# Mutating a nanobody against a PilT domain protein

A phenylalanine is the lone aromatic residue in this site on a PilT protein domain protein from Leptospiraceae. It belongs to a mostly helical surface that mixes leucines, methionines and prolines with charged side chains. The binder is a 113-residue nanobody. All structures and binding effects described here come from prediction, not experiment.

Target sequence: MTYLLDTRALIWFLTEPKKISGKTMKRLLMPETSVYFSSISFWEISLKFSIGKLNLKGGGPDSLLEAAKEQGFKFITVSEQDALGFANVPRHIHSDPFDRMLIWQAVSRGLTLVSAEAQLSEYQALGLKWVW

Starting nanobody: DVQLQASGGGSVQAGGSLRLSCVASQNLSEKYFLGWYRQVPGSQRERVALIKAEYIVYAGSVEGRFTISRDNAKNSIYLQMNNLKPEDSAVYYCRASYRKSYWGQGTQVTVSS

The predicted pose of the binder on its target:
Amino acid sequence: MTYLLDTRALIWFLTEPKKISGKTMKRLLMPETSVYFSSISFWEISLKFSIGKLNLKGGGPDSLLEAAKEQGFKFITVSEQDALGFANVPRHIHSDPFDRMLIWQAVSRGLTLVSAEAQLSEYQALGLKWVW
Amino acid sequence: DVQLQASGGGSVQAGGSLRLSCVASQNLSEKYFLGWYRQVPGSQRERVALIKAEYIVYAGSVEGRFTISRDNAKNSIYLQMNNLKPEDSAVYYCRASYRKSYWGQGTQVTVSS
């Protein structure tokens, strides 16, 4: 199974793992699982940290990046195809460009998005797979 | 830096039991991966058991026979190994990781038939 963490799931896994559901944590810890995280999540983290809208314990965004890599998660960047293609994600459902990019990256790469977000069923026609 | 001291290895006949212990030099919070790995001669080091917060995963080859646990008051993790088989013979290493990996020095387990 191949997963992409959304930003909230990534932060929770790394800093507050008790907030991850038991079902989701079991999926992420299975040895045959590949878990990805996106540079767009770190852009969001850095932005929100810099403006005081994100409280991180024990260091800043750099420390989270080190932890994500050390815990075996695979990093993906925003490609030219991502930058152009995220516009395929309908804005009227989600206006947040970080979420729209993560949804597109999951769809375009065939990854299952790990997200506690309530409104993902509307992306099923786009080909989104998700779990929580 | 975290220092890990592993102990409890030894020689035992097949079907026997051993309990490995690993003591950390400081408290390890729930965000750490804590685990036991083993290395069989001629092979790469493999994960045997992993714990993060309340969640535990075992390698298929040891599931049902081995139990990982932690004691936060003693800064310790344990591996209870039951119904040991000759193929369980290896050097066992404890690991703690968050931003870095810290490894114990290893403890030899030898299971004779």

Numbering is sequential along each chain and follows no antibody scheme. Mutations are always in the nanobody, and each variant is compared with the baseline, the best design so far.

## R95Y

R95Y is predicted to destabilize the complex severely. In the baseline, this CDR3 arginine forms a salt bridge with target E70. Tyrosine cannot supply the positive charge, a likely reason that the variant has no reliably modelled binding mode.

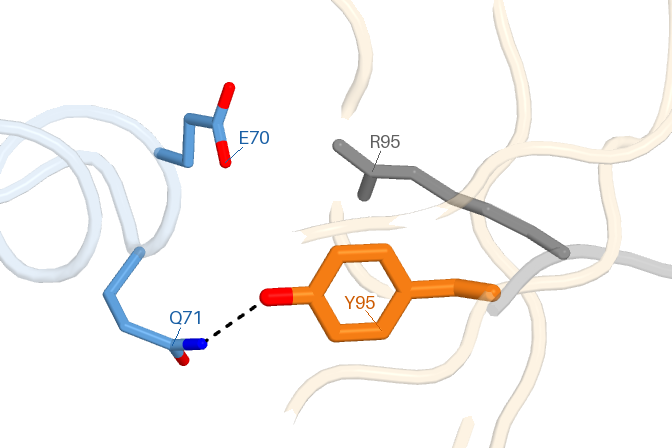
R95Y beside target E70 and Q71, with the old side chain gray, the new one orange and target residues blue. Each close-up shows one of several predicted models, with close polar atoms joined by dashes; the description keeps to bonds found in a majority of the models.

## A53G + R99W

With A53G + R99W, predicted affinity is far lower. A53 in CDR2 rests against target P17, while R99 in CDR3 lies along target S63, E66 and A67 and pairs with the E66 carboxylate. The variant cannot be placed with confidence. Either the lost methyl group or the bulky, uncharged indole could be responsible.

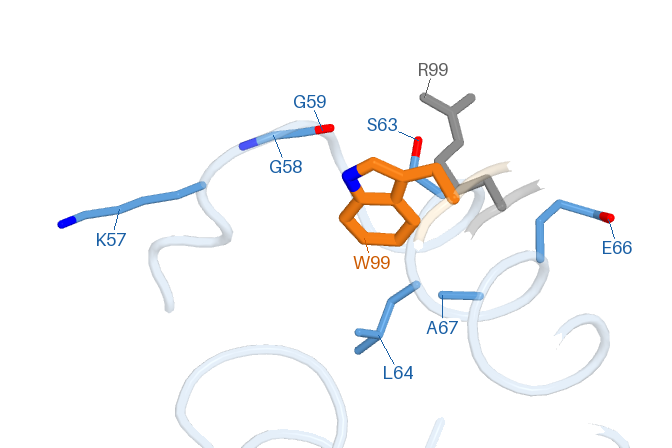
R99W with target K57, G58, G59, S63, L64, E66 and A67.

## F33Y

F33Y is expected to hurt badly. The CDR1 phenylalanine nestles against target F13, L29 and Q71, and adding just a hydroxyl leaves no dependable pose. I infer that this largely nonpolar spot has no room or no partner for that group.

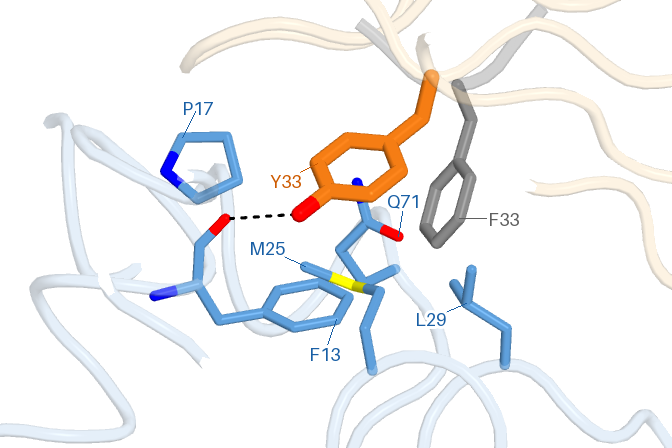
F33Y among target F13, P17, M25, L29 and Q71.

## S97N

S97N is predicted to impair binding greatly. The small CDR3 serine sits against target E70. The longer asparagine may crowd the loop, though with no trustworthy model of the complex, that is conjecture.

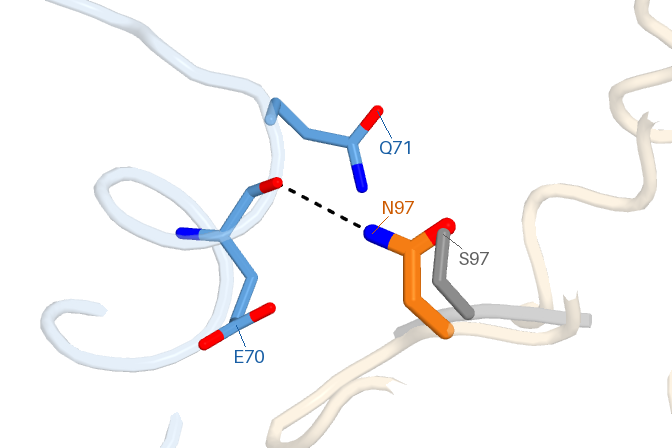
S97N next to target E70 and Q71.

## Y55R + Y98W

Predicted affinity is about unchanged by Y55R + Y98W, so the baseline stays. In CDR2, arginine covers target G22 and M25 as tyrosine does. In CDR3, tryptophan keeps the tyrosine's hydrogen bond to the target L14 backbone and its contact with A67, and adds a bond from its own backbone to target Q71. Nanobody E54 also gains a salt bridge with target K18. Both mutations could be neutral, or their effects could cancel.

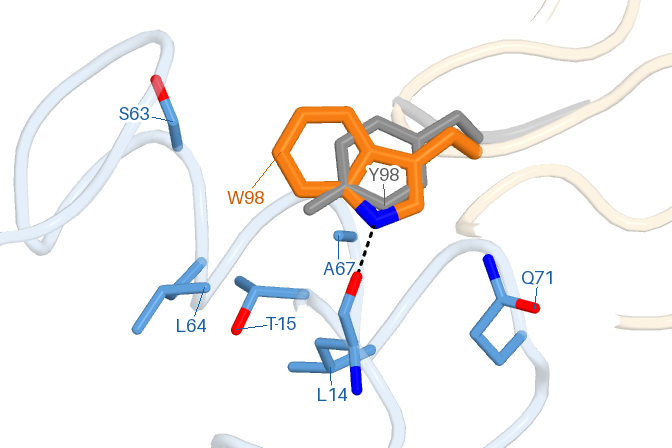
Y98W with target L14, T15, S63, L64, A67 and Q71.

## Y98K + K100N

Y98K + K100N is expected to hurt a great deal. The pair removes the ring lying against target A67, with its bond to the L14 backbone, and replaces a CDR3 lysine that only grazes target E70. No credible pose emerges. The ring seems the likelier loss, but the mutations are not separated here.

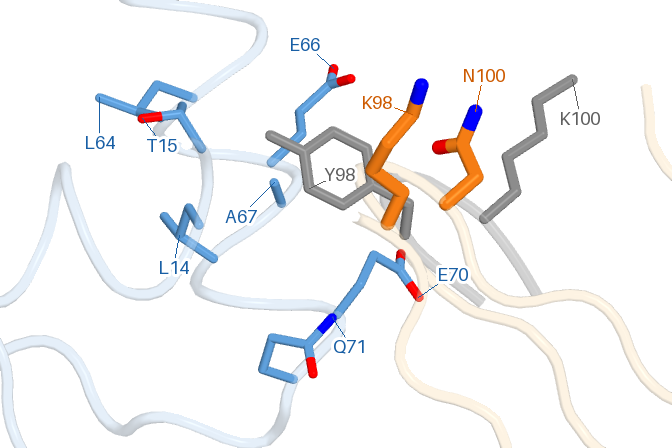
Y98K and K100N with target L14, T15, L64, E66, A67, E70 and Q71.

## Y55R + Y98L

For Y55R + Y98L, predicted affinity is much lower, and the placement of the nanobody becomes uncertain. Y55R is tolerated alongside W98, so the difference between those two variants lies with leucine. Hydrophobicity alone is apparently insufficient beside target L14 and A67, where a broad, flat ring may fit better.

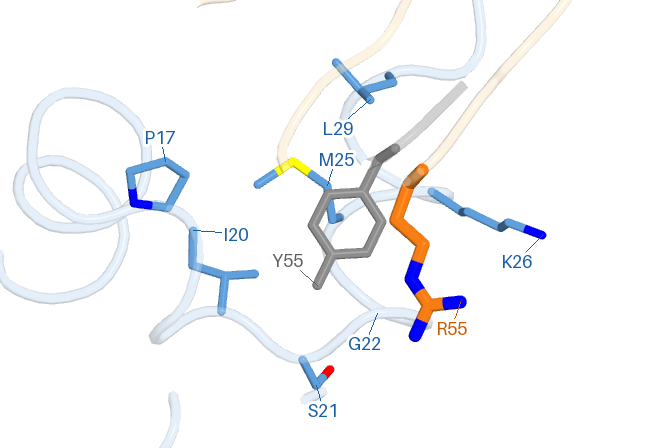
Y55R near target P17, I20, S21, G22, M25, K26 and L29.

## K52H + V57G

K52H + V57G is predicted to stabilize the complex substantially, and this CDR2 pair enters the baseline. Histidine preserves the lysine's hydrogen bond to the target F13 backbone and its contact with P17, loses the bond to Q71, and now leans on L29. Valine's contact with target L29 gives way to a glycine that just skims K26, L29 and M30.

Elsewhere, nanobody F33 reaches target L14, and framework R47 bonds to the target M30 backbone and meets P31. Nanobody E30 loses its salt bridge to target K18, and Y98 its bond to target L14. Compact side chains may let the nanobody settle closer, although neither mutation can take the credit alone.

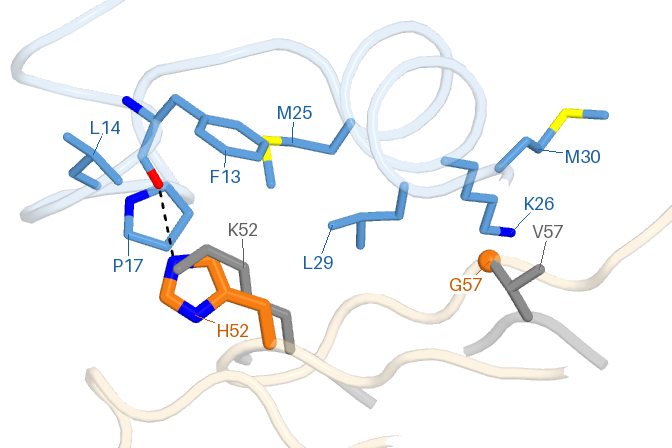
K52H and V57G with target F13, L14, P17, M25, K26, L29 and M30.

## R99E

R99E is predicted to impair binding and is not kept. Glutamate hydrogen-bonds to target S63 but gives up the salt bridge with E66. Nanobody E30 regains target K18, while R47 loses a bond to the target L29 backbone. Repulsion from the neighbouring target E66 and E70 is a plausible cause.

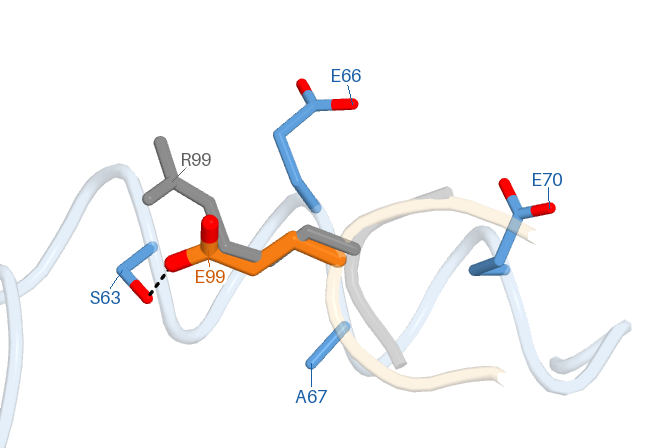
R99E beside target S63, E66, A67 and E70.

## Y98Q

Predicted affinity is sharply lower with Y98Q. The tyrosine lies against target A67 and bonds through its backbone to Q71, whereas glutamine only brushes this region. Nanobody R47 trades its bonds to the target L29 and M30 backbone for one to P31, and L50 loses target L29. The ring may therefore help seat the whole interface.

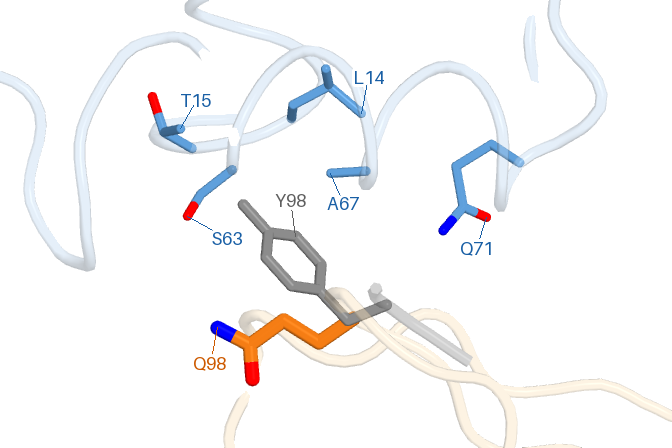
Y98Q with target L14, T15, S63, A67 and Q71.

## Y98W

On its own, Y98W is predicted to improve binding, and it is carried forward. Tryptophan retains the contact with target A67 and the backbone bond to Q71 while extending to L14. Nanobody H52 gains a bond to the target L14 backbone, and E54 meets target K18. The larger ring probably fills the space between the helices more fully. Its earlier neutral result involves both Y55R and a different baseline, either of which could mask a benefit.

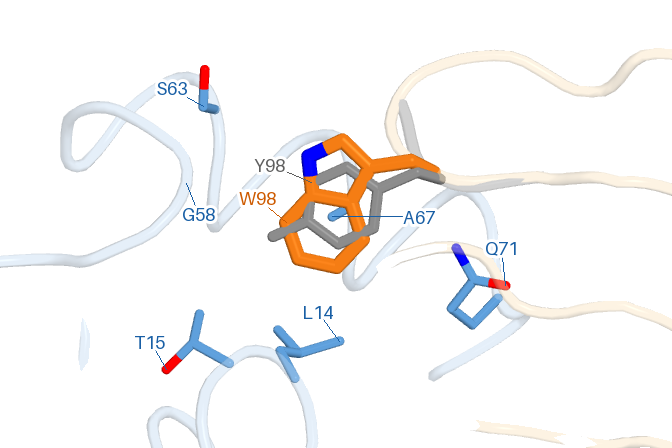
Y98W with target L14, T15, G58, S63, A67 and Q71.

## F33H

F33H is predicted to destabilize the complex strongly, and its binding mode cannot be reliably modelled. The phenylalanine now touches target F13, L14, L29 and Q71. Histidine is smaller and tyrosine larger, but both add polarity, which suggests that this patch prefers a plain hydrocarbon ring.

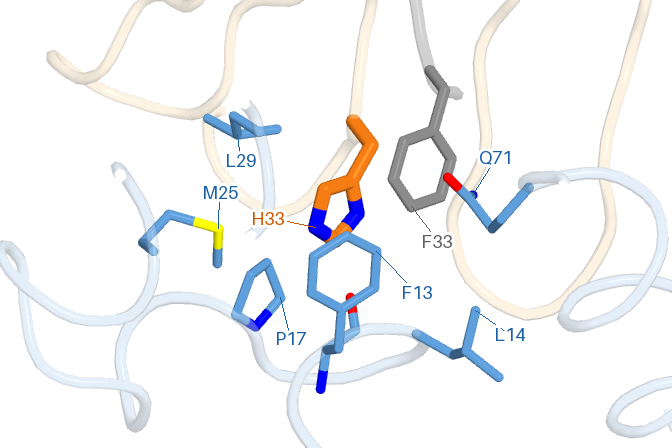
F33H among target F13, L14, P17, M25, L29 and Q71.

## S97N on the current baseline

Here too, S97N is expected to hurt considerably. Serine now hydrogen-bonds to target Q71. Asparagine keeps that bond, presses against target E70 and bonds to its backbone, while nanobody H52 loses its bond to target L14. These contacts do not readily explain so large a penalty, though crowding would fit both attempts.

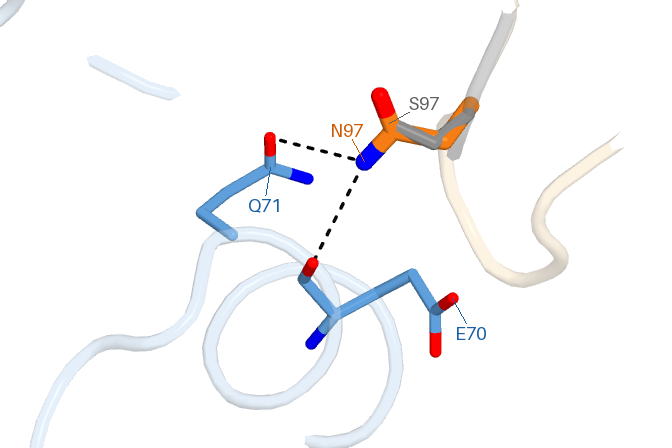
S97N alongside target E70 and Q71.

## A53Y

Predicted affinity is higher with A53Y, which joins the baseline. Alanine by now scarcely reaches target P17. Tyrosine lies against both T15 and P17 and hydrogen-bonds to the T15 backbone. Aromatic rings sit well on proline, and this added coverage seems to outweigh the losses: nanobody H52's contact with target P17, E54's salt bridge to target K18, and R99's bond to target S63.

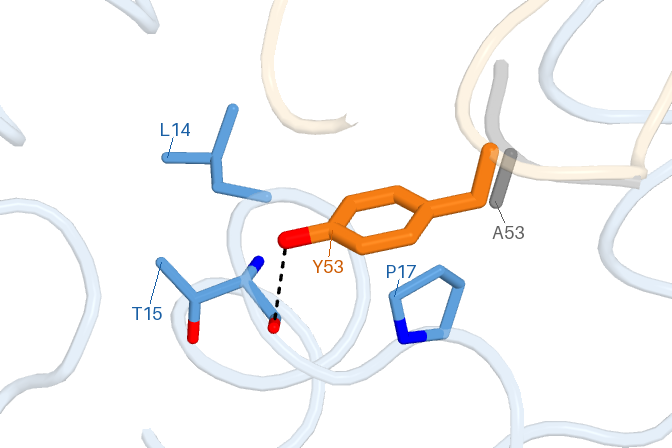
A53Y with target L14, T15 and P17.

## Y53A + G57V

Restoring two starting residues, Y53A + G57V, is predicted to impair binding severely. Alanine still touches target P17 but loses T15. Valine makes fuller contact with target K26, L29 and M30, yet nanobody R47 and H52 lose their bonds to the target M30 and L14 backbone, respectively, and A59 leaves target P31. The penalty exceeds the gain from A53Y, suggesting that valine contributes, perhaps by propping the surfaces apart.

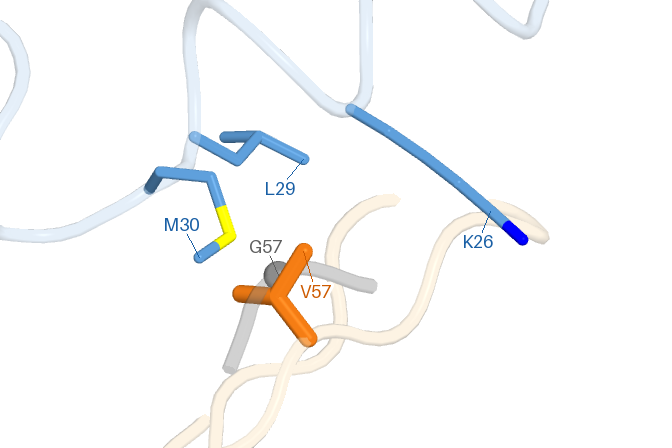
G57V facing target K26, L29 and M30.

## R99A

R99A leaves predicted affinity essentially level, and the baseline keeps its arginine. Alanine loses the salt bridge to target E66 and hardly meets that helix. Nanobody W98 gains a bond to the target G58 backbone, while bonds from nanobody R47, W98 and S101 to target M30, Q71 and E70 drop out. Taken with R99E, this suggests that avoiding negative charge matters more than keeping the salt bridge.

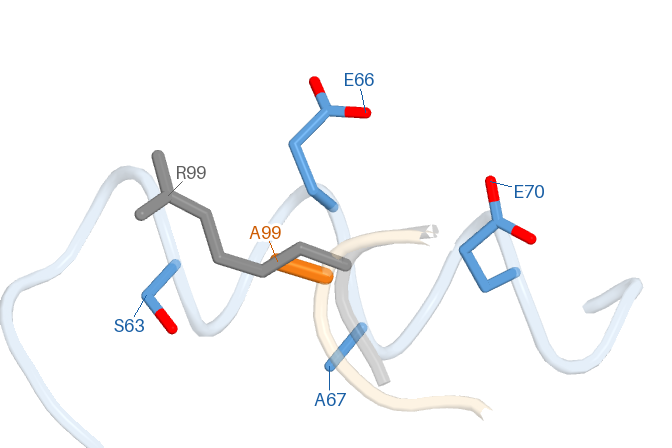
R99A beside target S63, E66, A67 and E70.

## The final design

The best design overall carries K52H + A53Y + V57G + Y98W. Its predicted affinity is far higher than that of the start, and its interface is modelled with confidence.

Final nanobody: DVQLQASGGGSVQAGGSLRLSCVASQNLSEKYFLGWYRQVPGSQRERVALIHYEYIGYAGSVEGRFTISRDNAKNSIYLQMNNLKPEDSAVYYCRASWRKSYWGQGTQVTVSS

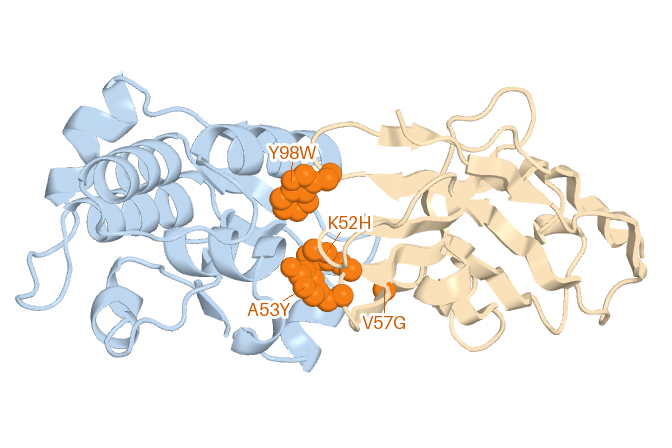
The whole final complex, with the target pale blue, the binder pale orange and the side chains that differ from the start as orange spheres.

## What this target wants

The predictions favor a nonpolar centre flanked by aromatic rings. Nanobody F33 covers target F13, L14 and L29, and neither tyrosine nor histidine substitutes for it. Position 98 wants a large aromatic against target L14 and A67, preferably tryptophan. Glutamine there fares poorly, as do the paired variants carrying leucine or lysine. Tyrosine at position 53 suits target T15 and P17.

In CDR2, the favored pairing is H52, bonding to the target F13 and L14 backbone, with glycine at 57. That arrangement appears to let nanobody R47 and A59 reach the target loop around M30 and P31. Nanobody Y55 covers target G22 and M25, though arginine is tolerated there in combination with W98.

Along the target's acidic helix, the predictions favor keeping R95 opposite E70 and a small serine at 97 beside Q71. Position 99 accepts arginine or alanine. The things to avoid are negative charge at 99, extra bulk at 97 and probably 57, added polarity at 33, and loss of the ring at 98.